# A two-helix minibinder against GldD

The target is the gliding motility lipoprotein GldD from Flavobacteriaceae.

Target sequence: MKLYHSVFILLLSFLGCREVIVPKPKAFLNLTYPDAIYQKTALELPFKFDKNKLAVVEGIQHKESSQSLNLNYPLIKAKLYLSYHPLDENLSRYVSETEFTTKNHAKVAHEVTEQKFENFRTNVFGKMYELTGPVASQCQFYVTDSSQHFLTGSLYFKVKPNYDSILPAVRYLQKDMIRLVESLEWKF

Starting binder sequence: SELSDEELEELFQEALQEIFQNRLDTLDEIGDDEEASDAAFDDFIRAEDEASRAFFDEMERRARQ

Predicted structure:
């Protein structure tokens, strides 16, 4: 057998046995986030909640009866968009809109997890949806008292959603969203 | 008549997908420029909000008829 056949077989073995050098996923965004320090909001809004000190309040807007604000997490490169709507016999509409938007994001999600909230002491009821994978938003929730108040939240990261590289940050902020919902109080 | 509810929902889904794809393409082009990244993020959020508002306002109009 000629030397060229042996070299060719060796080259094929290199190609077949060559490790694909895949860059390791970037190390998770800061694996050791500081313990959250919360402070109850004192904003001109129809609700209050425990806000993480890492979050900066931005963009409070009052349009007619609806209100919105953003929580910017600059160290985590994420924003939470909160939208408040007073209810006028339209609860099912707002719930449907939130669930439809979540369903849209979920089409490309690897996993979707749903968590229900029921707090009869504060009249805070709703759902939180956690999405994994190449999705536009990693967390969406709504809460309501079923009669007067409706609040939605949508969490977005400013960086490209390479899920594995942002997972620790996603998990940190999901705990923050749970704290927000569990601490929420309506203001009459 | 006009588009069916299902056809309108499909158009909205396609709009959201295109908005998200444009964001991914923009992030690939601007790299690590934080100011450009913040501006692109704001554009994405505005586009998604505008498409959602248009869709849900139309669905509300149909529900009142």
């Amino acid at each position: 057998m000629k030397l060229y056949h042996s070299v060719f077989i060796l080259l094929l073995s290199f190609l077949g046995c060559r490790e694909v050098i895949v860059p390791k996923p970037k190390a998770f965004l800061n694996l050791t986030y500081p313990d959250a320090i919360y402070q109850k909001t004192a904003l001109e809004l129809p609700f209050k909640f425990d806000k993480n000190k890492l979050a900066v309040v931005e963009g409070i807007q009052h349009k007619e009866s609806s209100q919105s604000l953003n929580l910017n997490y600059p160290l985590i490169k994420a924003k939470l968009y909160l939208s408040y709507h007073p209810l006028d016999e339209n609860l099912s509409r707002y719930v449907s809109e939130t669930e439809f938007t979540t369903k849209n994001h979920a089409k490309v999600a690897h996993e979707v997890t749903e968590q229900k909230f029921e707090n009869f002491r504060t009249n805070v009821f709703g759902k939180m949806y956690e999405l994994t994978g190449p999705v536009a938003s990693q967390c969406q929730f709504y809460v309501t008292d079923s009669s007067q108040h409706f609040l939605t939240g949508s969490l977005y990261f400013k960086v490209k959603p390479n899920y594995d590289s942002i997972l620790p940050a996603v998990r940190y902020l999901q705990k923050d969203m749970i704290r927000l919902v569990e601490s929420l109080e309506w203001k009459f | 008549s006009e588009l069916s509810d299902e056809e309108l929902e499909e158009l909205f889904q396609e709009a959201l997908q295109e908005i998200f794809q444009n964001r991914l393409d923009t992030l690939d082009e601007i790299g690590d420029d934080e100011e450009a990244s913040d501006a692109a993020f704001d554009d994405f959020i505005r586009a998604e909000d505008e498409a959602s508002r248009a869709f849900f306002d139309e669905m509300e109009r149909r529900a009142r008829q």

All structures and outcomes here are computed predictions, untested by experiment.

## The surface around the target's Tyr156

Step 1 makes two replacements in the starting binder: phenylalanine 41 to leucine and glutamate 48 to arginine, both on helix 2. Phe41 lies against the target's strand residues Lys79, Tyr81, Tyr156 and Lys158, while Glu48 hydrogen-bonds to the target's His105 and Tyr156. When the pair is introduced, the predicted complex is weaker.

Leu41 reaches the same four residues, and Arg48 still bonds to the target's Tyr156 but loses His105. That loss, or the added positive charge near a lysine-rich surface, may be the cost, although the two replacements cannot be separated. The starting binder remains the template, the best design so far and the one on which the next step is made.

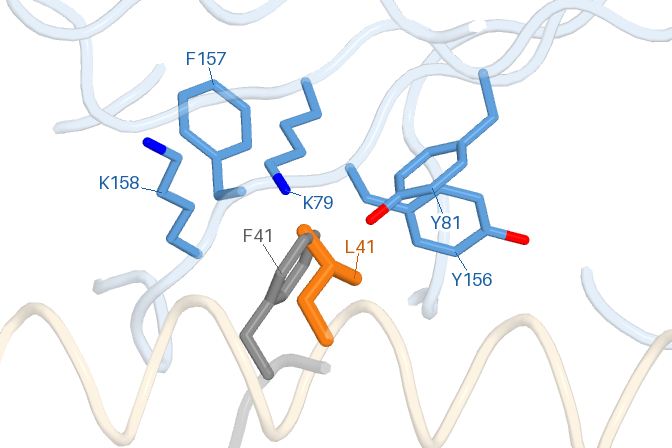
Phenylalanine 41 to leucine beside the target's Lys79, Tyr81, Tyr156 and Lys158, with the old side chain gray, the new one orange and target residues blue. Dashes in these pictures mark polar contacts in a single prediction; the text counts only contacts that most of the models share.

Step 2 changes phenylalanine 41 to lysine, removing the ring from its place among the target's two tyrosines and two lysines. On assessment, the binder is predicted to fall far short of the template. No reliable bound arrangement emerges, so there are no new contacts to read. A positive charge here would probably be repelled by the target's Lys79 and Lys158 and partly deprived of water.

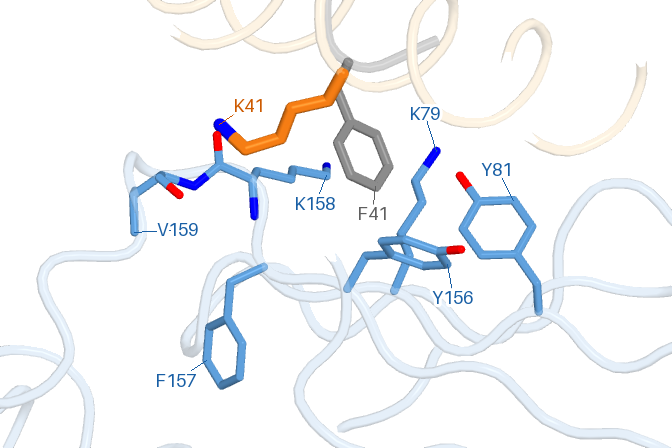
Phenylalanine 41 to lysine, laid onto the template's pose, near the target's Lys79, Tyr81, Tyr156 and Lys158.

Step 3 combines glutamine 13 to leucine with phenylalanine 41 to glutamate. Gln13, on helix 1, rests on the target's Asn104 and hydrogen-bonds to its Lys107, while Phe41 covers the strand patch. One would expect this variant to bind far more weakly than the template.

Again the binder cannot be placed with confidence. Glutamate might seem a natural partner for the target's lysines, but a lysine also offers a hydrocarbon stem, and covering those stems and the tyrosine rings may matter more than pairing charges. Losing the hydrogen-bonding amide of Gln13 could also contribute.

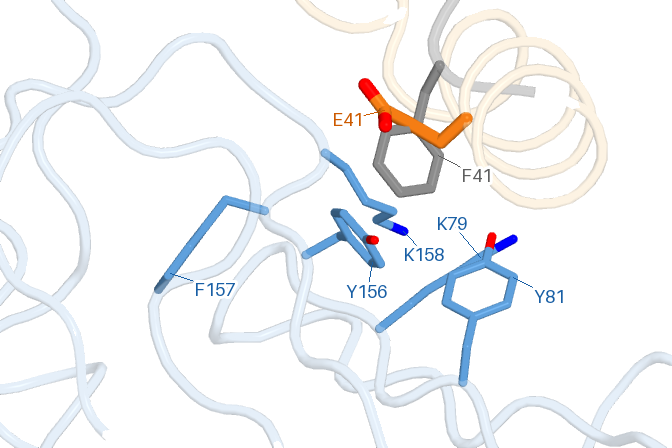
Phenylalanine 41 to glutamate with the target's Lys79, Tyr81, Tyr156 and Lys158.

Step 4 changes phenylalanine 20 to tyrosine and phenylalanine 44 to glycine. From helix 1, Phe20 touches the target's loop residues Pro134, Val135, Ala136 and Pro161; from helix 2, Phe44 leans on the target's Tyr156. The variant shows poorer predicted binding.

The binder shifts, Tyr20 keeps only the target's Ala136, and Gly44 makes no lasting contact. The binder's Arg23 also loses its hydrogen bonds to the target backbone. Glycine removes packing surface and tends to destabilize helices, while tyrosine brings a hydroxyl to a nonpolar patch, so either could be responsible.

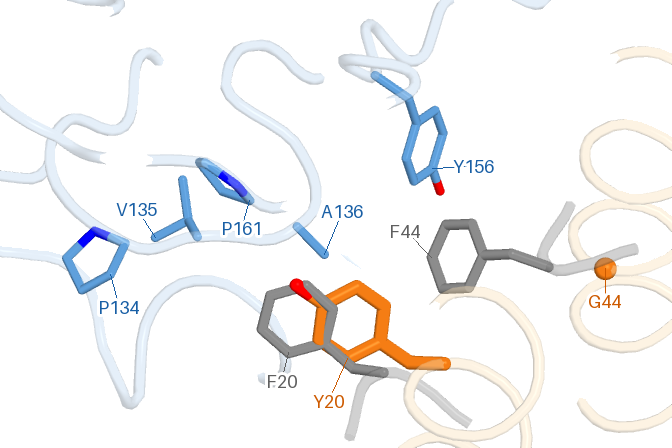
Phenylalanine 20 to tyrosine and phenylalanine 44 to glycine with the target's Pro134, Val135, Ala136, Tyr156 and Pro161.

Step 5 returns to the ring on the target's tyrosine and lysine patch, changing phenylalanine 41 to arginine. The calculations indicate that this strongly disfavors complex formation, and they yield no trustworthy pose. Lysine, glutamate and arginine variants have now fared alike, which suggests that this position resists charge of either sign. The template is still the starting binder.

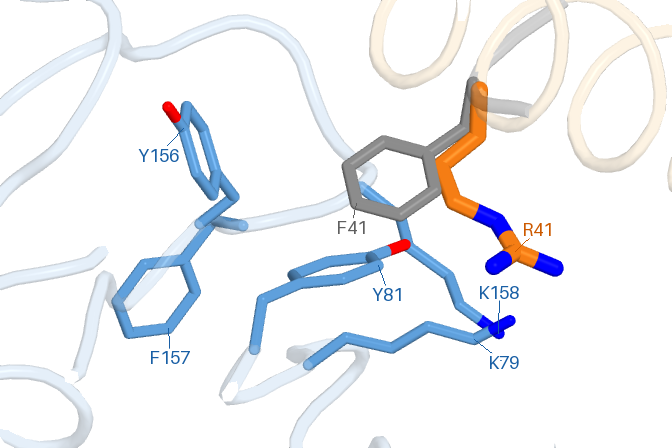
Phenylalanine 41 to arginine, laid onto the template's pose, near the target's Lys79, Tyr81, Tyr156 and Lys158.

## The target helix at Arg93 and Phe100

Step 6 changes glutamate 60 to aspartate, late in helix 2, where Glu60 lies against the target's Arg93 and forms a salt bridge with it. With the shorter acid in place, the modelled complex is about as tight as before. Asp60 keeps both interactions, probably because the flexible arginine can meet either length. The replacement is not carried forward.

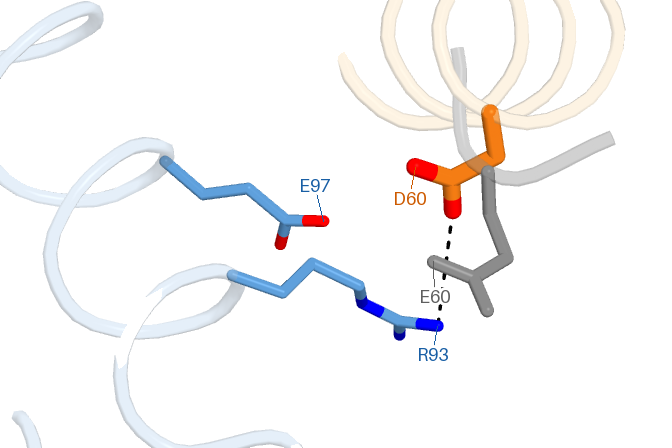
Glutamate 60 to aspartate with the target's Arg93 and Glu97.

Step 7 changes phenylalanine 55 to tyrosine, at a helix 2 position that sits against the target's Phe100. This binder is predicted to outperform the template.

Tyr55 itself only grazes that ring, so its own contacts do not explain the gain. The pose shifts: the binder's Leu27 and Asp28 gain packing against the target's Val159 and Lys160, and its Asp32 pairs with the target's Lys77, while some other contacts lapse. The benefit may come from this reseating. The Tyr55 variant becomes the template.

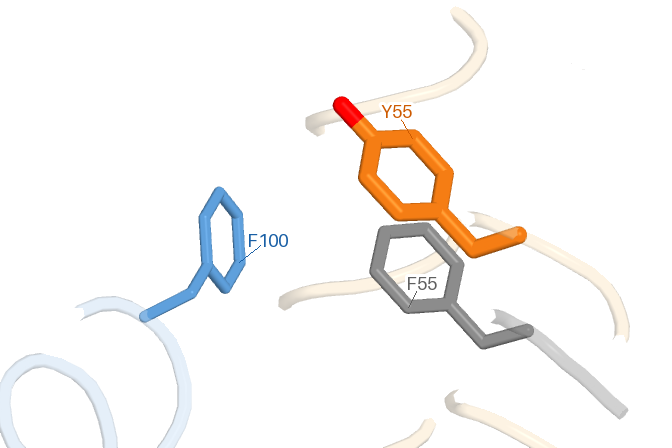
Phenylalanine 55 to tyrosine with the target's Phe100.

## The target's lysine-rich strands and loops

Step 8 changes aspartate 38 to glutamate and glutamate 48 to asparagine, both on helix 2. In the template, Asp38 forms salt bridges with the target's Lys79 and Lys158, and Glu48 hydrogen-bonds to the target's Tyr156. The variant is expected to bind about as tightly as the template.

Glu38 keeps both bridges but approaches the like charge of the target's Glu58, and Asn48 has no stable partner. The hydrogen bond from position 48 therefore seems dispensable here. Neither replacement is kept.

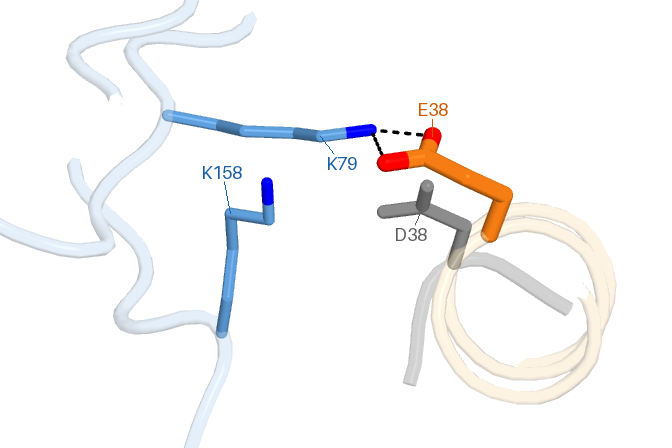
Aspartate 38 to glutamate with the target's Lys79 and Lys158.

Step 9 alters helix 1, changing leucine 16 to serine and leucine 24 to glutamate. These leucines touch the target's Asn104 and Lys160, respectively. The variant shows essentially unchanged predicted binding.

Ser16 loses steady contact, whereas Glu24 stays against the target's Lys160 and adds packing and a hydrogen bond with its Tyr163. A loss at one position may offset a gain at the other. The template stays as it is.

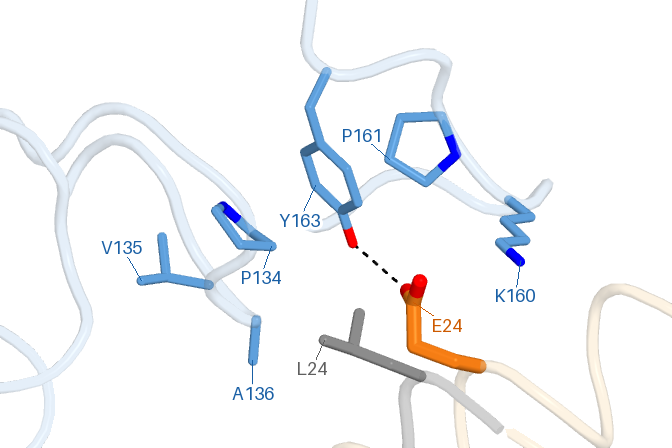
Leucine 24 to glutamate with the target's Lys160, Pro161, Tyr163 and nearby loop residues.

Step 10 pairs aspartate 28 to glutamate with phenylalanine 41 to leucine. Asp28, on helix 1, touches the target's Lys160 without a salt bridge in this template, and Phe41 covers the target's Lys79, Tyr81 and Tyr156. The calculations indicate that the pair favors complex formation.

Glu28 both touches the target's Lys160 and forms a salt bridge with it, plausibly thanks to its longer reach. Leu41 keeps the target's Lys79 and Tyr156, and the binder's Ser37 settles against the target's Lys158. Neither replacement can take sole credit, but position 41 evidently need not be aromatic, which casts some suspicion on Arg48 in step 1. Both replacements enter the template.

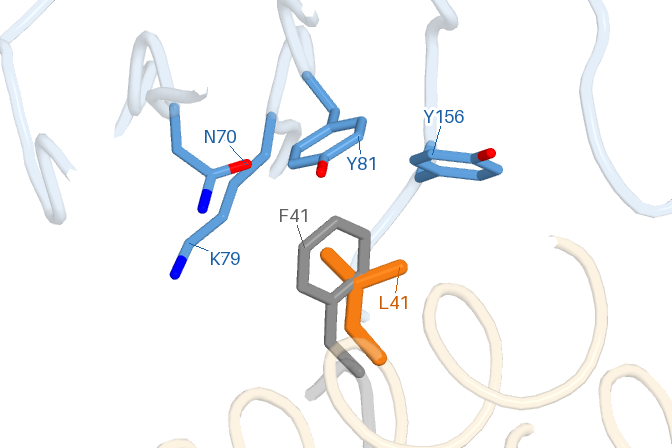
Phenylalanine 41 to leucine with the target's Asn70, Lys79, Tyr81 and Tyr156.

## Polar contacts along binder helix 2

Step 11 changes arginine 53 to glutamate and phenylalanine 56 to histidine. The backbone of Arg53 hydrogen-bonds to the target's Arg93, and Phe56 spreads over the target's Arg93, Ser96, Glu97 and Phe100. When both are introduced, the predicted complex is about as tight as before.

In a shifted pose, Glu53 forms a salt bridge with the target's Lys63, and His56 hydrogen-bonds to the target's Tyr94 and Glu97 but leaves its Phe100. The binder's Gln13 and Gln17 lose hydrogen bonds, so the new interactions appear to be a trade. The template is unchanged.

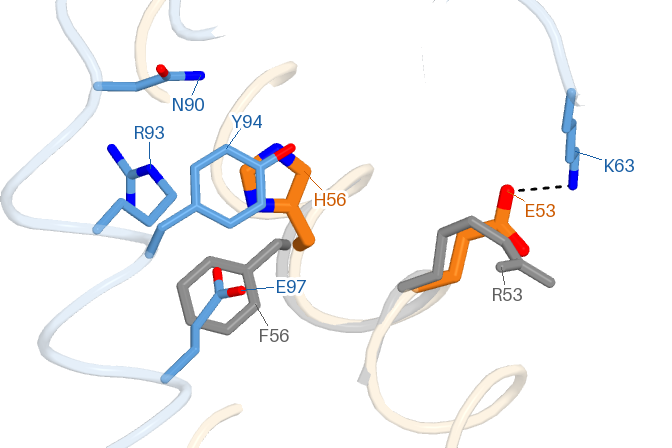
Phenylalanine 56 to histidine and arginine 53 to glutamate, with the old binder laid onto the new pose, near the target's Lys63, Arg93, Tyr94 and Glu97.

Step 12 changes glutamate 34 to glutamine. Glu34 lies along the target's Lys158 and forms a salt bridge with it. In the prediction, this binder performs like the template. Gln34 hydrogen-bonds to the same lysine, suggesting that a neutral polar partner is enough here. The template keeps Glu34.

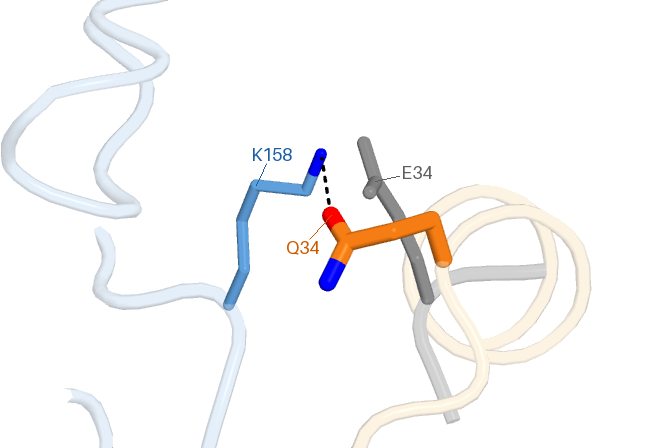
Glutamate 34 to glutamine with the target's Lys158.

## Between the target's Asn104 and Tyr156

Step 13 changes leucine 16 to glutamate and glutamine 17 to phenylalanine on helix 1. Leu16 contacts the target's Phe100 and Asn104; Gln17 hydrogen-bonds to the backbone of that asparagine and rests on the target's Lys107. One would expect the variant to bind much more weakly than the template.

Glu16 keeps only the asparagine, and Phe17 finds no steady contact. Since serine at position 16 is tolerated in step 9, losing leucine alone seems an insufficient explanation. A charge beside the target's Phe100, the missing Gln17 hydrogen bond, or both may be to blame. The pair is set aside.

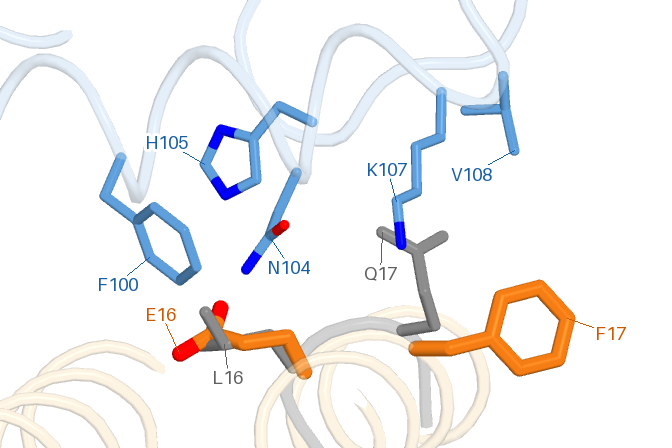
Leucine 16 to glutamate and glutamine 17 to phenylalanine with the target's Phe100, Asn104 and Lys107.

Step 14 changes leucine 41 to phenylalanine and aspartate 57 to glutamate on helix 2. Leu41 touches the target's Lys79 and Tyr156, and Asp57 forms a salt bridge with the target's Arg93. The variant shows far poorer predicted binding.

Phe41 regains the target's Tyr81, but Glu57 loses the bridge, and the binder's Ser37 no longer packs against the target's Lys158. Phenylalanine is workable in earlier templates, so the lost bridge is a plausible contributor, though leucine may also suit this pose better. Leu41 and Asp57 stay.

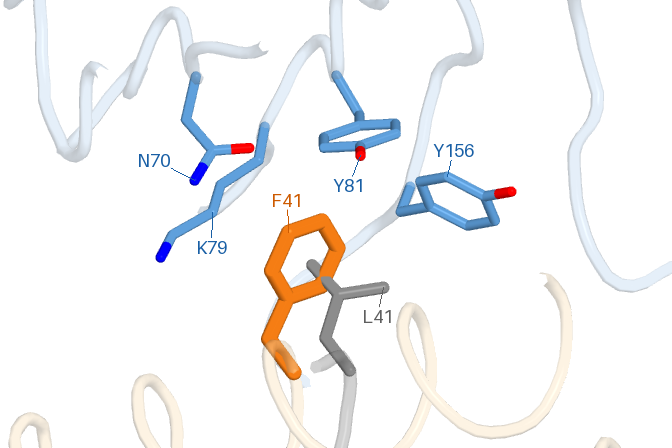
Leucine 41 to phenylalanine with the target's Asn70, Lys79, Tyr81 and Tyr156.

Step 15 changes phenylalanine 20 to asparagine and leucine 41 to glutamine. Phe20 now touches the target's Asn104, His105 and Ala136, and Leu41 the target's Lys79 and Tyr156. The calculations indicate that the pair is roughly neutral toward complex formation.

The binder moves, leaving Asn20 on the target's Ala136 and Gln41 against its Tyr81, Tyr156 and Lys158. Glutamine is close to glutamate in shape, so its acceptance suggests that position 41 objects to charge more than to polarity. Neither replacement is adopted.

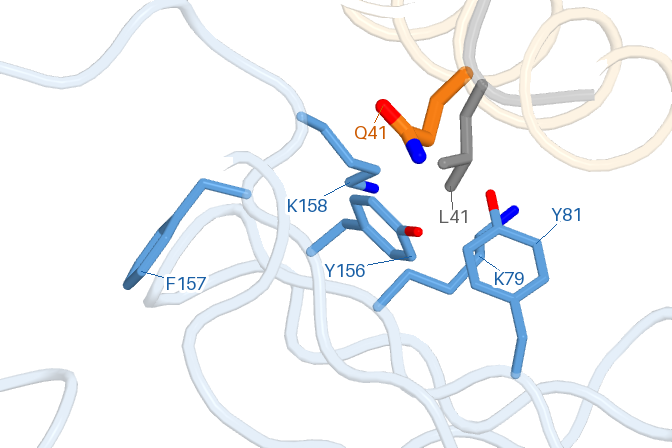
Leucine 41 to glutamine with the target's Lys79, Tyr81, Tyr156 and Lys158.

## The target helix around Glu97

Step 16 combines serine 52 to valine with glutamate 60 to aspartate on helix 2. Ser52 only brushes the target's Glu97, Phe100 and Thr101, while Glu60 lies against the target's Arg93 in a salt bridge. When the pair is introduced, the predicted complex is tighter.

Val52 presses against the target's Glu97 and Phe100, and Asp60 keeps the salt bridge. Aspartate alone makes little difference in step 6, albeit on an earlier template, so valine is the likelier source of the gain. Its nonpolar branches probably fill space that serine leaves open. Both replacements are kept.

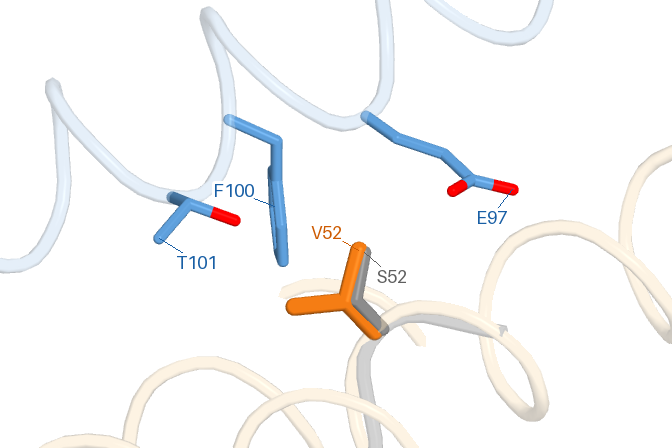
Serine 52 to valine with the target's Glu97, Phe100 and Thr101.

## The interface as a whole

The best design is the product of step 16, which differs from the start at Glu28, Leu41, Val52, Tyr55 and Asp60. It is predicted to bind far better than the starting binder, and its interface is modelled with confidence.

Final binder sequence: SELSDEELEELFQEALQEIFQNRLDTLEEIGDDEEASDAALDDFIRAEDEAVRAYFDEMDRRARQ

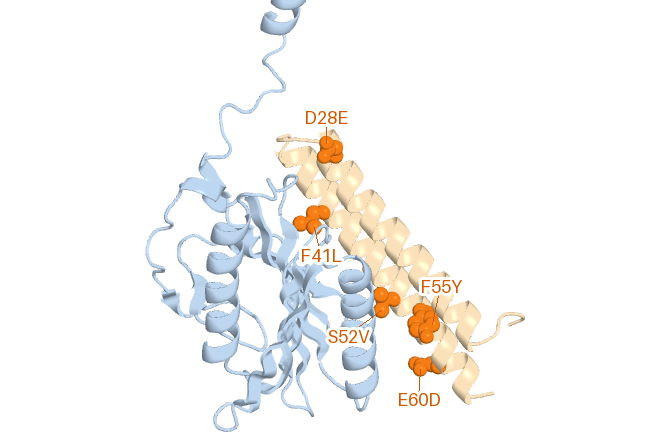
The whole final complex, with the target pale blue, the binder pale orange and the side chains that differ from the start as orange spheres.

The predictions favor a binder that covers two aromatic patches on GldD. Around the target's Tyr156, binder positions 41, 44 and 45 supply the packing, with leucine, phenylalanine and isoleucine in the best design. Position 41 accepts several shapes, provided the side chain is uncharged. Around the target's Phe100, the favored set is a small nonpolar residue at binder position 52, tyrosine at 55 and a ring at 56, with the binder's Gln13, Leu16 and Gln17 adding packing and hydrogen bonds along the same target helix.

Beside these patches, the predictions favor acids that reach the target's basic residues: binder Glu28 for Lys160, Asp38 for Lys79 and Lys158, and Asp57 and Asp60 for Arg93. Length may matter at binder positions 28 and 57, whereas 38 and 60 appear to accept either acid. The clearest thing to avoid is a charge at position 41, however inviting the nearby lysines look. Glycine at 44, tyrosine at 20, arginine at 48, glutamate at 16 or 57 and phenylalanine at 17 also call for caution, though each appears only as half of a disfavored pair.